Q: The target is a TIGR02301 family protein from Gammaproteobacteria.

Target sequence: MLFRLNKLTLMFAASLALTTAQPREASAQNSEQLTAITALGSLNGIALHCKALSETQRIKRTLVATLPKRRQLGELFDYETNRSFMAFIEKNNTCPTPQSLEQRVDEALDRLKALFPAK

Starting minibinder: MIKEHKQNGHTVPIAIDPELDEDEFEFEVAYKAEDLLLEMDDGKEAIEIGKGAKAFARKAHREARAQ

Predicted complex (target, then binder):
């Protein structure tokens, strides 16, 4: 039951080959899932600074529609958004073109959806 | 119910829904704080007020559920 458990999770043969207990496989997926959220938070901070209203709205709508409603996921996104926003201000970076930003957001949203499938 | 958070001369109305559990409420309030970044001219001040608004909302939600 559980030695793999250093936590929980579950495993499944699942997709399979993962591991046995909950943990390791679930941890790897969670890690990629968290990275996808962080990537969107980073782009959201840039979009907010650059006043790219359509991009920040697309990001938020997709996250609300895609993520489980868990506190930690919202907190991660918010933290990274604020960090990115401040970093952009502090470095006085040039805003990307609208087309460049749109492409980066598209790619990050596609990655998020692949990691949080609707079924 | 709507509660108002006041900070730095700004008033932030926040919907408090006691039917949401803590995880659901915290998830939804995270996206509310970002709207300040779009609406205010001073982004650093908007981040500060957003942090205060989330702390206020968290406390107000806990109190509403206790009633």
């Amino acid at each position: 039951m559980l030695f793999r458990l250093n936590k929980l999770t579950l495993m499944f043969a699942a997709s399979l080959a993962l591991t046995t207990a909950q943990p390791r496989e679930a941890s790897a997926q969670n890690s990629e899932q968290l990275t996808a959220i962080t990537a969107l938070g980073s782009l959201n901070g840039i979009a907010l600074h650059c006043k790219a209203l359509s991009e920040t709205q697309r990001i938020k709508r997709t996250l609300v529609a895609t993520l489980p409603k868990r506190r930690q996921l919202g907190e991660l996104f918010d933290y990274e958004t604020n960090r990115s926003f401040m970093a952009f201000i502090e470095k006085n970076n040039t805003c990307p073109t609208p087309q460049s930003l749109e492409q980066r957001v598209d790619e990050a949203l596609d990655r998020l959806k692949a990691l949080f499938p609707a079924k | 119910m709507i509660k108002e958070h006041k900070q730095n001369g700004h008033t932030v109305p926040i919907a408090i829904d006691p039917e949401l559990d803590e995880d659901e409420f915290e998830f939804e309030v995270a996206y509310k704080a970002e709207d300040l970044l779009l609406e205010m001219d001073d982004g650093k001040e908007a981040i500060e007020i957003g942090k205060g608004a989330k702390a206020f909302a968290r406390k107000a939600h806990r109190e509403a559920r206790a009633q």

A: All structures and binding changes here are computed predictions, unconfirmed by measurement.

Q: What is the verdict on the binder mutations F27A/I47F: tighter, looser or the same?

A: Looser, by prediction, so the start remains the running best. Binder Phe27 originally rests against target Val64, Leu67, Lys69, Arg70 and Gly74, and binder Ile47 against target Asn82, Phe85 and Met86. The variant cannot be placed reliably; emptying the first site or crowding the second could be responsible.

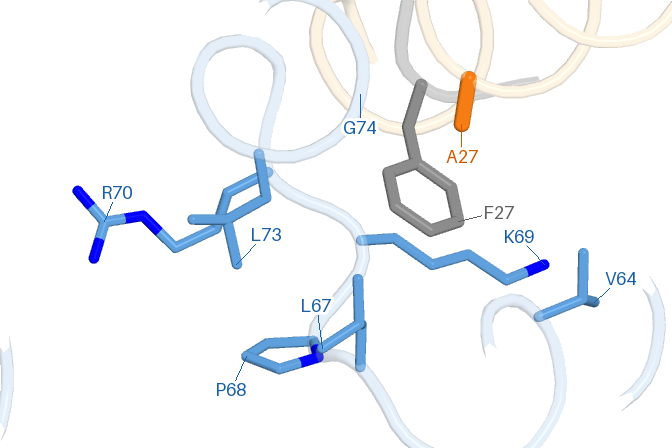
F27A overlaid on the earlier pose, with the old side chain gray, the new one orange, and target residues including Val64, Leu67 and Lys69 blue. Each close-up shows one of several predicted models, with close polar atoms joined by dashes; the description keeps to bonds found in a majority of the models.

Q: How does F27Q/E34Q compare with the running best?

A: It is predicted to do better and becomes the running best. Binder Gln27 only grazes the phenylalanine's site, but Gln34 keeps glutamate's hydrogen bond to target Asn44, adds one to Asp78 and meets Thr81. A neutral amide plausibly suits that acidic neighbor better.

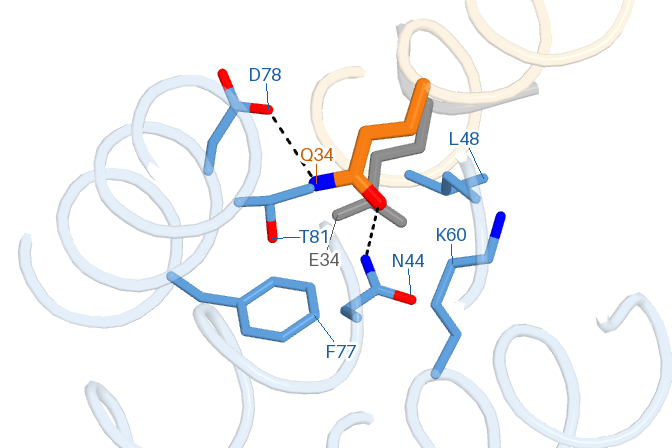
E34Q near target Asn44, Asp78 and Thr81.

Q: Should D23A/E26D count as a gain in binding?

A: No, predicted binding is about level, and the pair is dropped. Binder Ala23 loses aspartate's salt bridge to target Arg71, while Asp26 preserves glutamate's. A new bridge from binder Arg58 to target Glu75 may compensate.

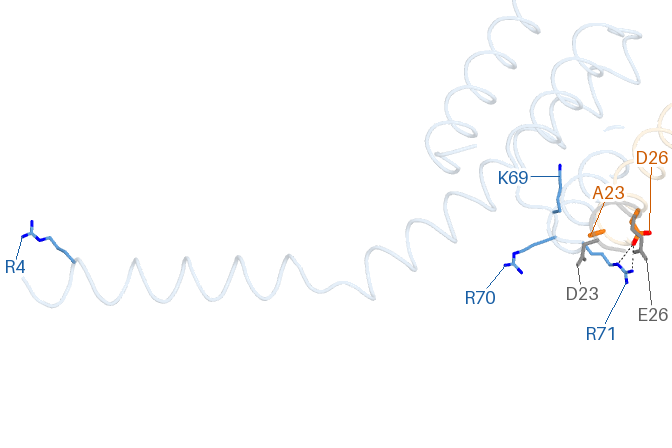
D23A/E26D near target Arg70 and Arg71.

Q: Would L37E/L38F bind more weakly or more strongly?

A: Much more weakly, the prediction says. Binder Leu37 covers target Phe85, and binder Leu38 covers target Leu48 and Leu53. No dependable arrangement emerges for the variant, but charge and extra bulk may suit this greasy patch poorly.

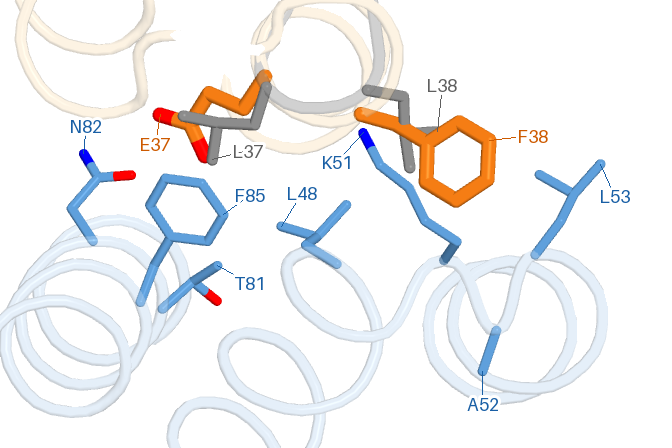
L37E/L38F near target Leu48, Leu53 and Phe85.

Q: Is Q34N/K54L tighter, looser or the same?

A: Far looser, as modelled. The mutations put at risk binder Gln34's hydrogen bonds and Lys54's salt bridge to target Asp78. With the variant's placement uncertain, neither can be singled out.

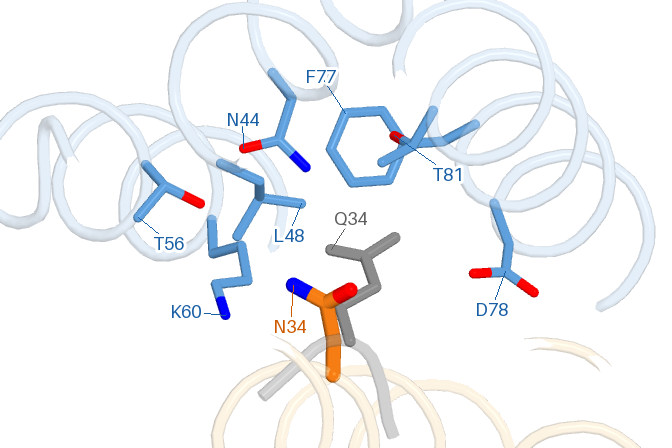
Q34N overlaid on the earlier pose, near target Asn44 and Asp78.

Q: How does Q27F fare on its own?

A: It is expected to outperform the running best and is kept. Light contact gives way to a ring seated against target Val64, Leu67, Lys69, Arg70 and Gly74, probably burying more nonpolar surface. Only E34Q now differs from the start, so that mutation is favorable in itself.

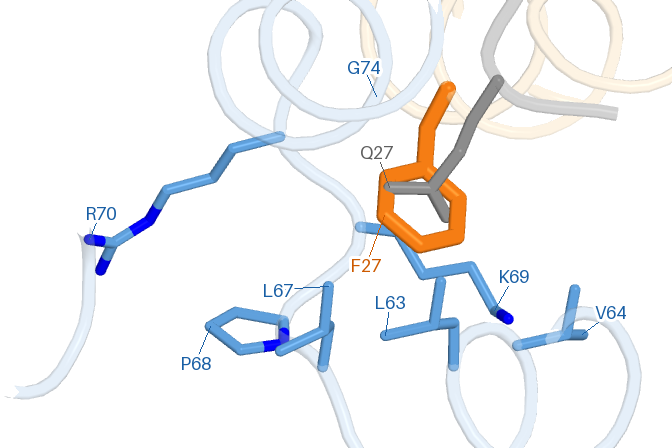
Q27F near target Val64, Leu67 and Gly74.

Q: Does F27H/K54Y gain binding?

A: No, it is predicted to lose a great deal. The binder trades Phe27 for a smaller, more polar ring and gives up the charge that pairs with target Asp78. Either could matter, and the new contacts cannot be trusted.

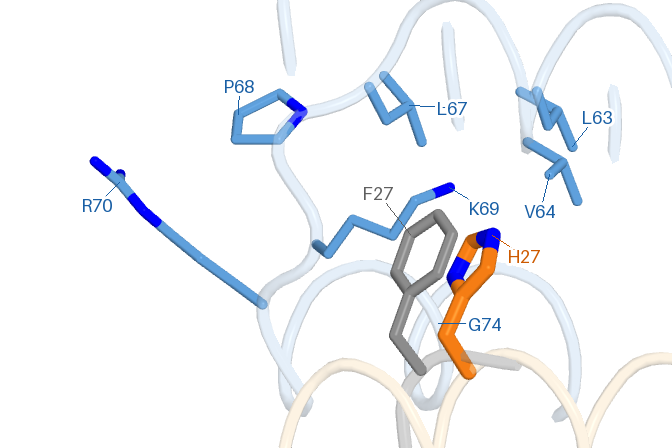
F27H overlaid on the earlier pose, near target Val64 and Leu67.

Q: Would K44L/K54H be weaker or stronger?

A: Much weaker, by prediction. Binder Leu44 meets target Met86 more fully than lysine does, but His54 holds no lasting contact. Losing the salt bridge to target Asp78 with nothing in its place is the likelier cause.

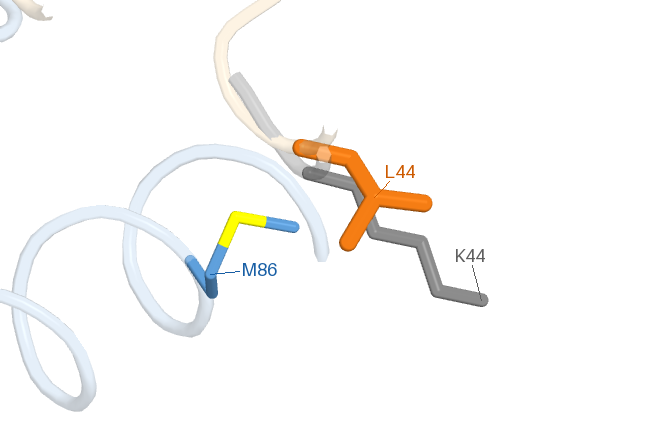
K44L beside target Met86.

Q: What is the verdict on A30G/D35K?

A: Far looser in the model, with no reliable placement. Binder Ala30 sits against target Gly74, and binder Asp35 pairs with target Lys60. Glycine may destabilize the binder's first helix, and lysine could turn attraction into repulsion.

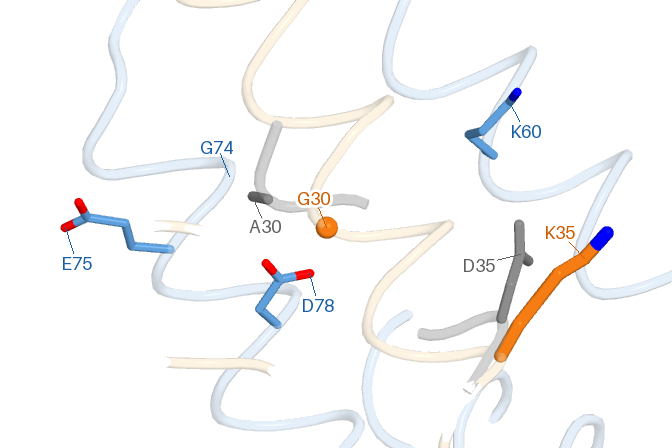
A30G/D35K near target Lys60 and Gly74.

Q: How does Q34S/G43P compare with the running best?

A: It is predicted to do far better, and both mutations carry forward. Binder Ser34 trades glutamine's hydrogen bonds for a backbone one with target Asp78 and still touches Thr81. In the binder's second helix, Pro43 lies against target Phe85, Met86 and Ile89, a patch glycine only brushes. The binder also shifts, so the credit cannot be divided.

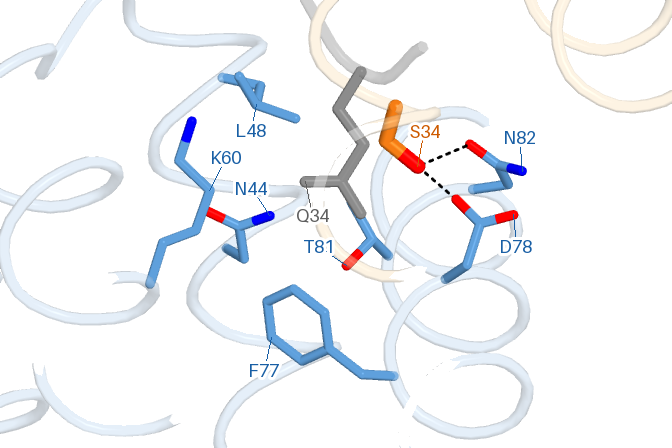
Q34S near target Asn44, Asp78 and Thr81.

Q: Is E24Q/Y31W a gain-of-binding variant?

A: No, the computed loss is large. Binder Gln24 stays against target Lys69 but loses a backbone hydrogen bond. Binder Trp31 adds target Leu63 and Gly74 to tyrosine's contacts, yet binder Ser34 lets go of target Asp78 and Thr81. The larger ring may disturb the neighboring fit.

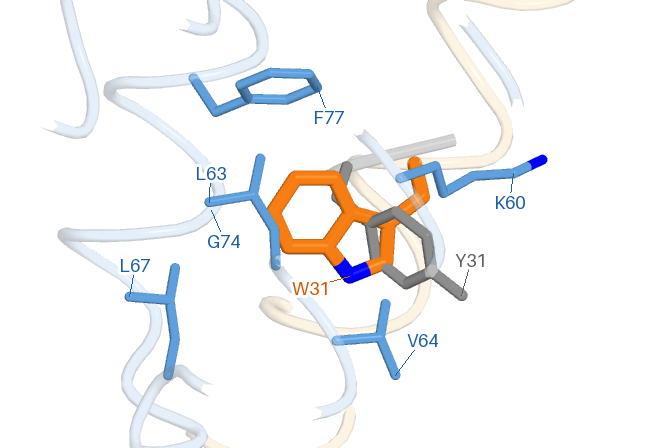
Y31W near target Lys60, Leu63 and Phe77.

Q: Would A30S/S34L bind more weakly or more strongly?

A: Much more weakly, as computed. Binder Leu34 adds contact with target Phe77, but Ser30 only skims target Gly74 and Glu75, where alanine sits snugly. The binder shifts and loses contacts on both helices, suggesting that this stretch has little spare room.

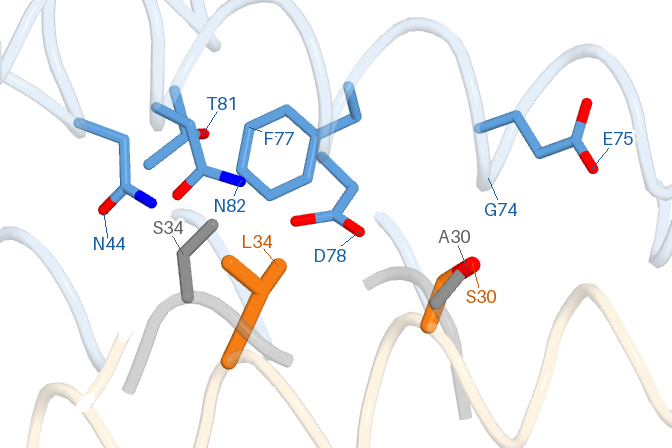
A30S/S34L near target Gly74, Phe77 and Thr81.

Q: Is E28H/Y31L tighter, looser or the same?

A: Tighter, by prediction, making it the running best. Binder His28 rests on target Val64, whereas glutamate hardly reaches target Lys69. Binder Leu31 keeps target Phe77 and exchanges Lys60 and Val64 for Leu63. Together they may fit this largely nonpolar surface better.

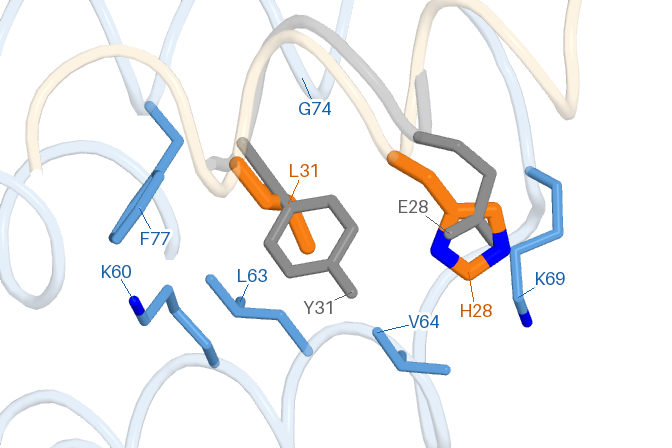
E28H/Y31L near target Leu63, Val64 and Phe77.

Q: How does A30H/I47Q affect the binder?

A: It is expected to underperform the running best. Both positions keep their partners, and binder Gln47 adds a hydrogen bond to target Asn82. However, binder Asp23 loses contact with target Arg70 and its hydrogen bond to Arg71's backbone, perhaps because histidine's bulk nudges the helix.

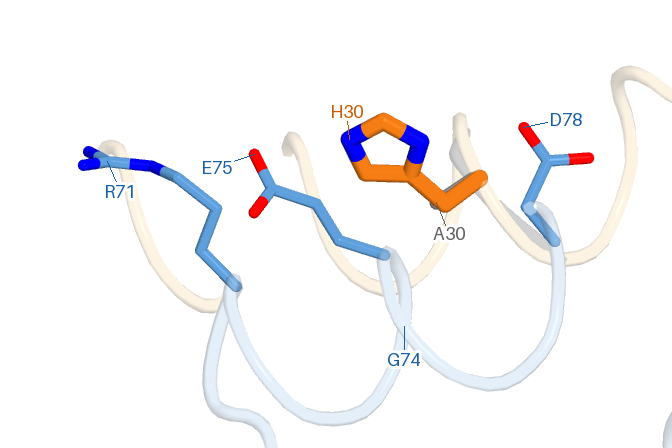
A30H near target Gly74 and Glu75.

Q: Does H28L/K54M gain binding?

A: No, modelled binding is about equal, so the running best stands. Binder Leu28 keeps the contact with target Val64. Binder Met54 gives up salt bridges to target Glu75 and Asp78 but still leans on Asp78, so the charge appears dispensable in this pairing.

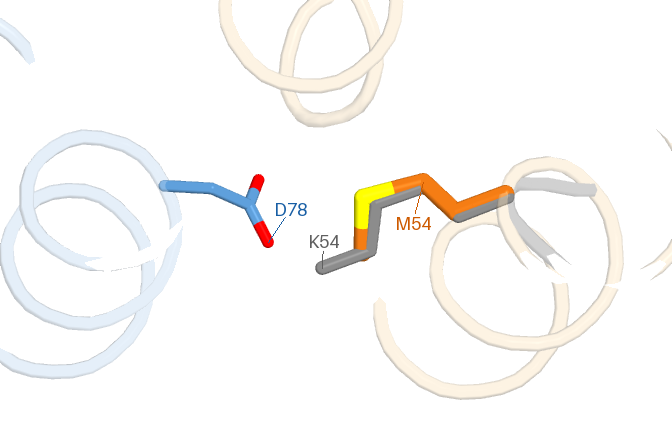
K54M beside target Asp78, with the old binder overlaid on the new pose.

Q: Would E26M/S34T be weaker or stronger?

A: Neither, by prediction, and it is not kept. Binder Met26 touches target Arg71 without glutamate's salt bridge, and binder Asp23 loses its bridge too. Binder Thr34 reaches target Phe77 and Asp78 as well as Thr81, possibly offsetting those losses.

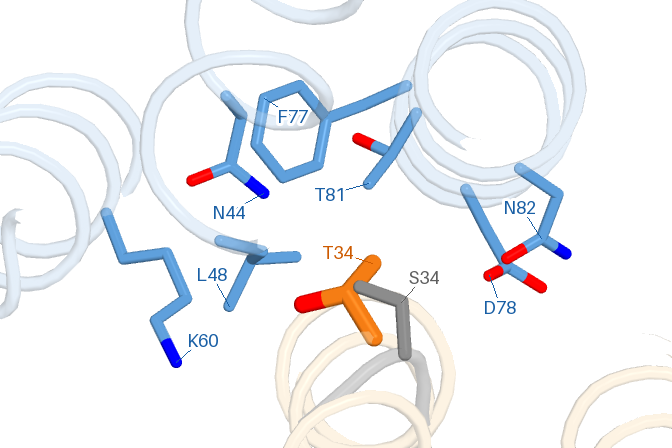
S34T near target Phe77, Asp78 and Thr81.

Q: What is the verdict on D23E/L38A?

A: About the same, as computed, so this round changes nothing. Binder Glu23 preserves aspartate's salt bridge and hydrogen bond with target Arg71. Binder Ala38 largely withdraws from target Leu48 and Leu53, but binder Leu37 picks up target Leu48, which may compensate.

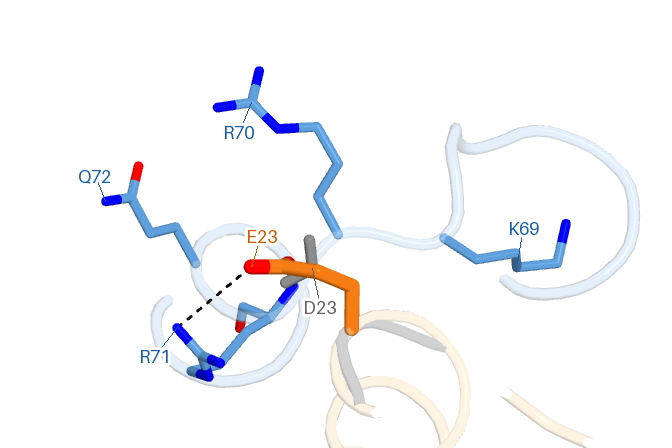
D23E near target Arg70 and Arg71.

Q: How does L37I/R58E compare with the running best?

A: It is predicted to do worse. Binder Ile37 touches target Leu48 as well as Phe85, while position 58 swaps one like-charge neighbor, target Arg71, for another, Glu75. Binder Ser34 also leaves target Thr81. These contacts point to no single cause.

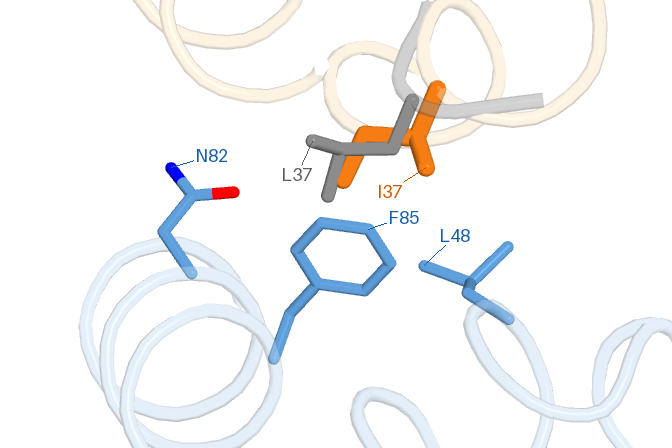
L37I near target Leu48 and Phe85.

Q: Should D23L/I47H count as a gain?

A: No, a large loss is predicted. Binder His47 retains isoleucine's partners and hydrogen-bonds to target Asn82. Binder Leu23 abandons target Arg70 and Arg71 and merely brushes Lys69. That may contribute, but alanine at 23 is tolerated in an earlier pairing, so histidine may share the blame.

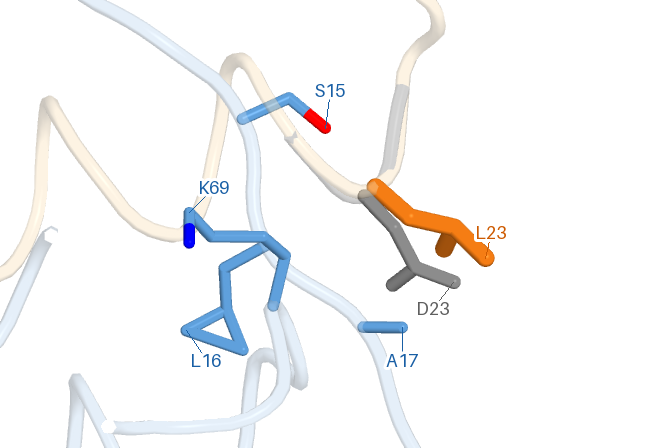
D23L near target Lys69, with the old binder overlaid on the new pose.

Q: Which design is best overall?

A: The one from round 13, carrying E28H/Y31L/E34S/G43P. It is predicted to bind far better than the start, with a confidently modelled interface.

Final sequence: MIKEHKQNGHTVPIAIDPELDEDEFEFHVALKASDLLLEMDDPKEAIEIGKGAKAFARKAHREARAQ

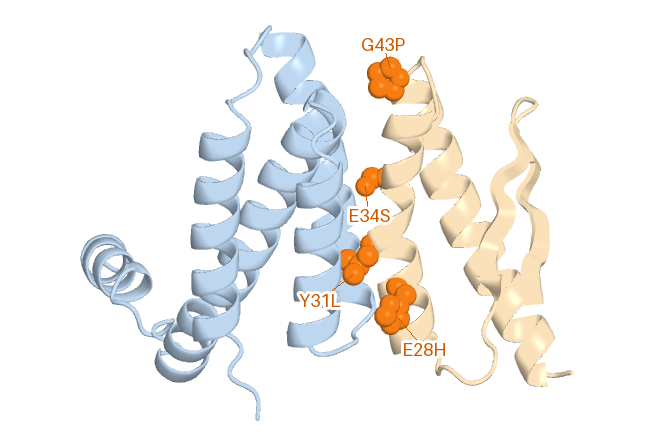
The final complex, with the target pale blue, the binder pale orange and side chains that differ from the start as orange spheres.

Q: What does this target want from a binder?

A: The predictions favor a nonpolar center on the binder's first helix: Phe27 against target Val64, Leu67 and the adjoining loop, histidine or leucine at 28 on target Val64, and Leu31 on target Leu63 and Phe77. Small residues suit the stretch alongside, with alanine at 30 and serine or threonine at 34. Binder Leu37, Pro43 and Ile47 cover the patch around target Phe85 and Met86.

Around these, the favored designs place an acid at 23 or 26 near target Arg71, Asp35 near target Lys60, and lysine or possibly methionine at 54 against target Asp78.

The predictions disfavor variants that replace Phe27, add bulk at 30 or 31, put charge at 37, reverse it at 35, or put a ring at 54. Most of those mutations come in pairs, so the firmest single lessons are phenylalanine over glutamine at 27 and glutamine over glutamate at 34.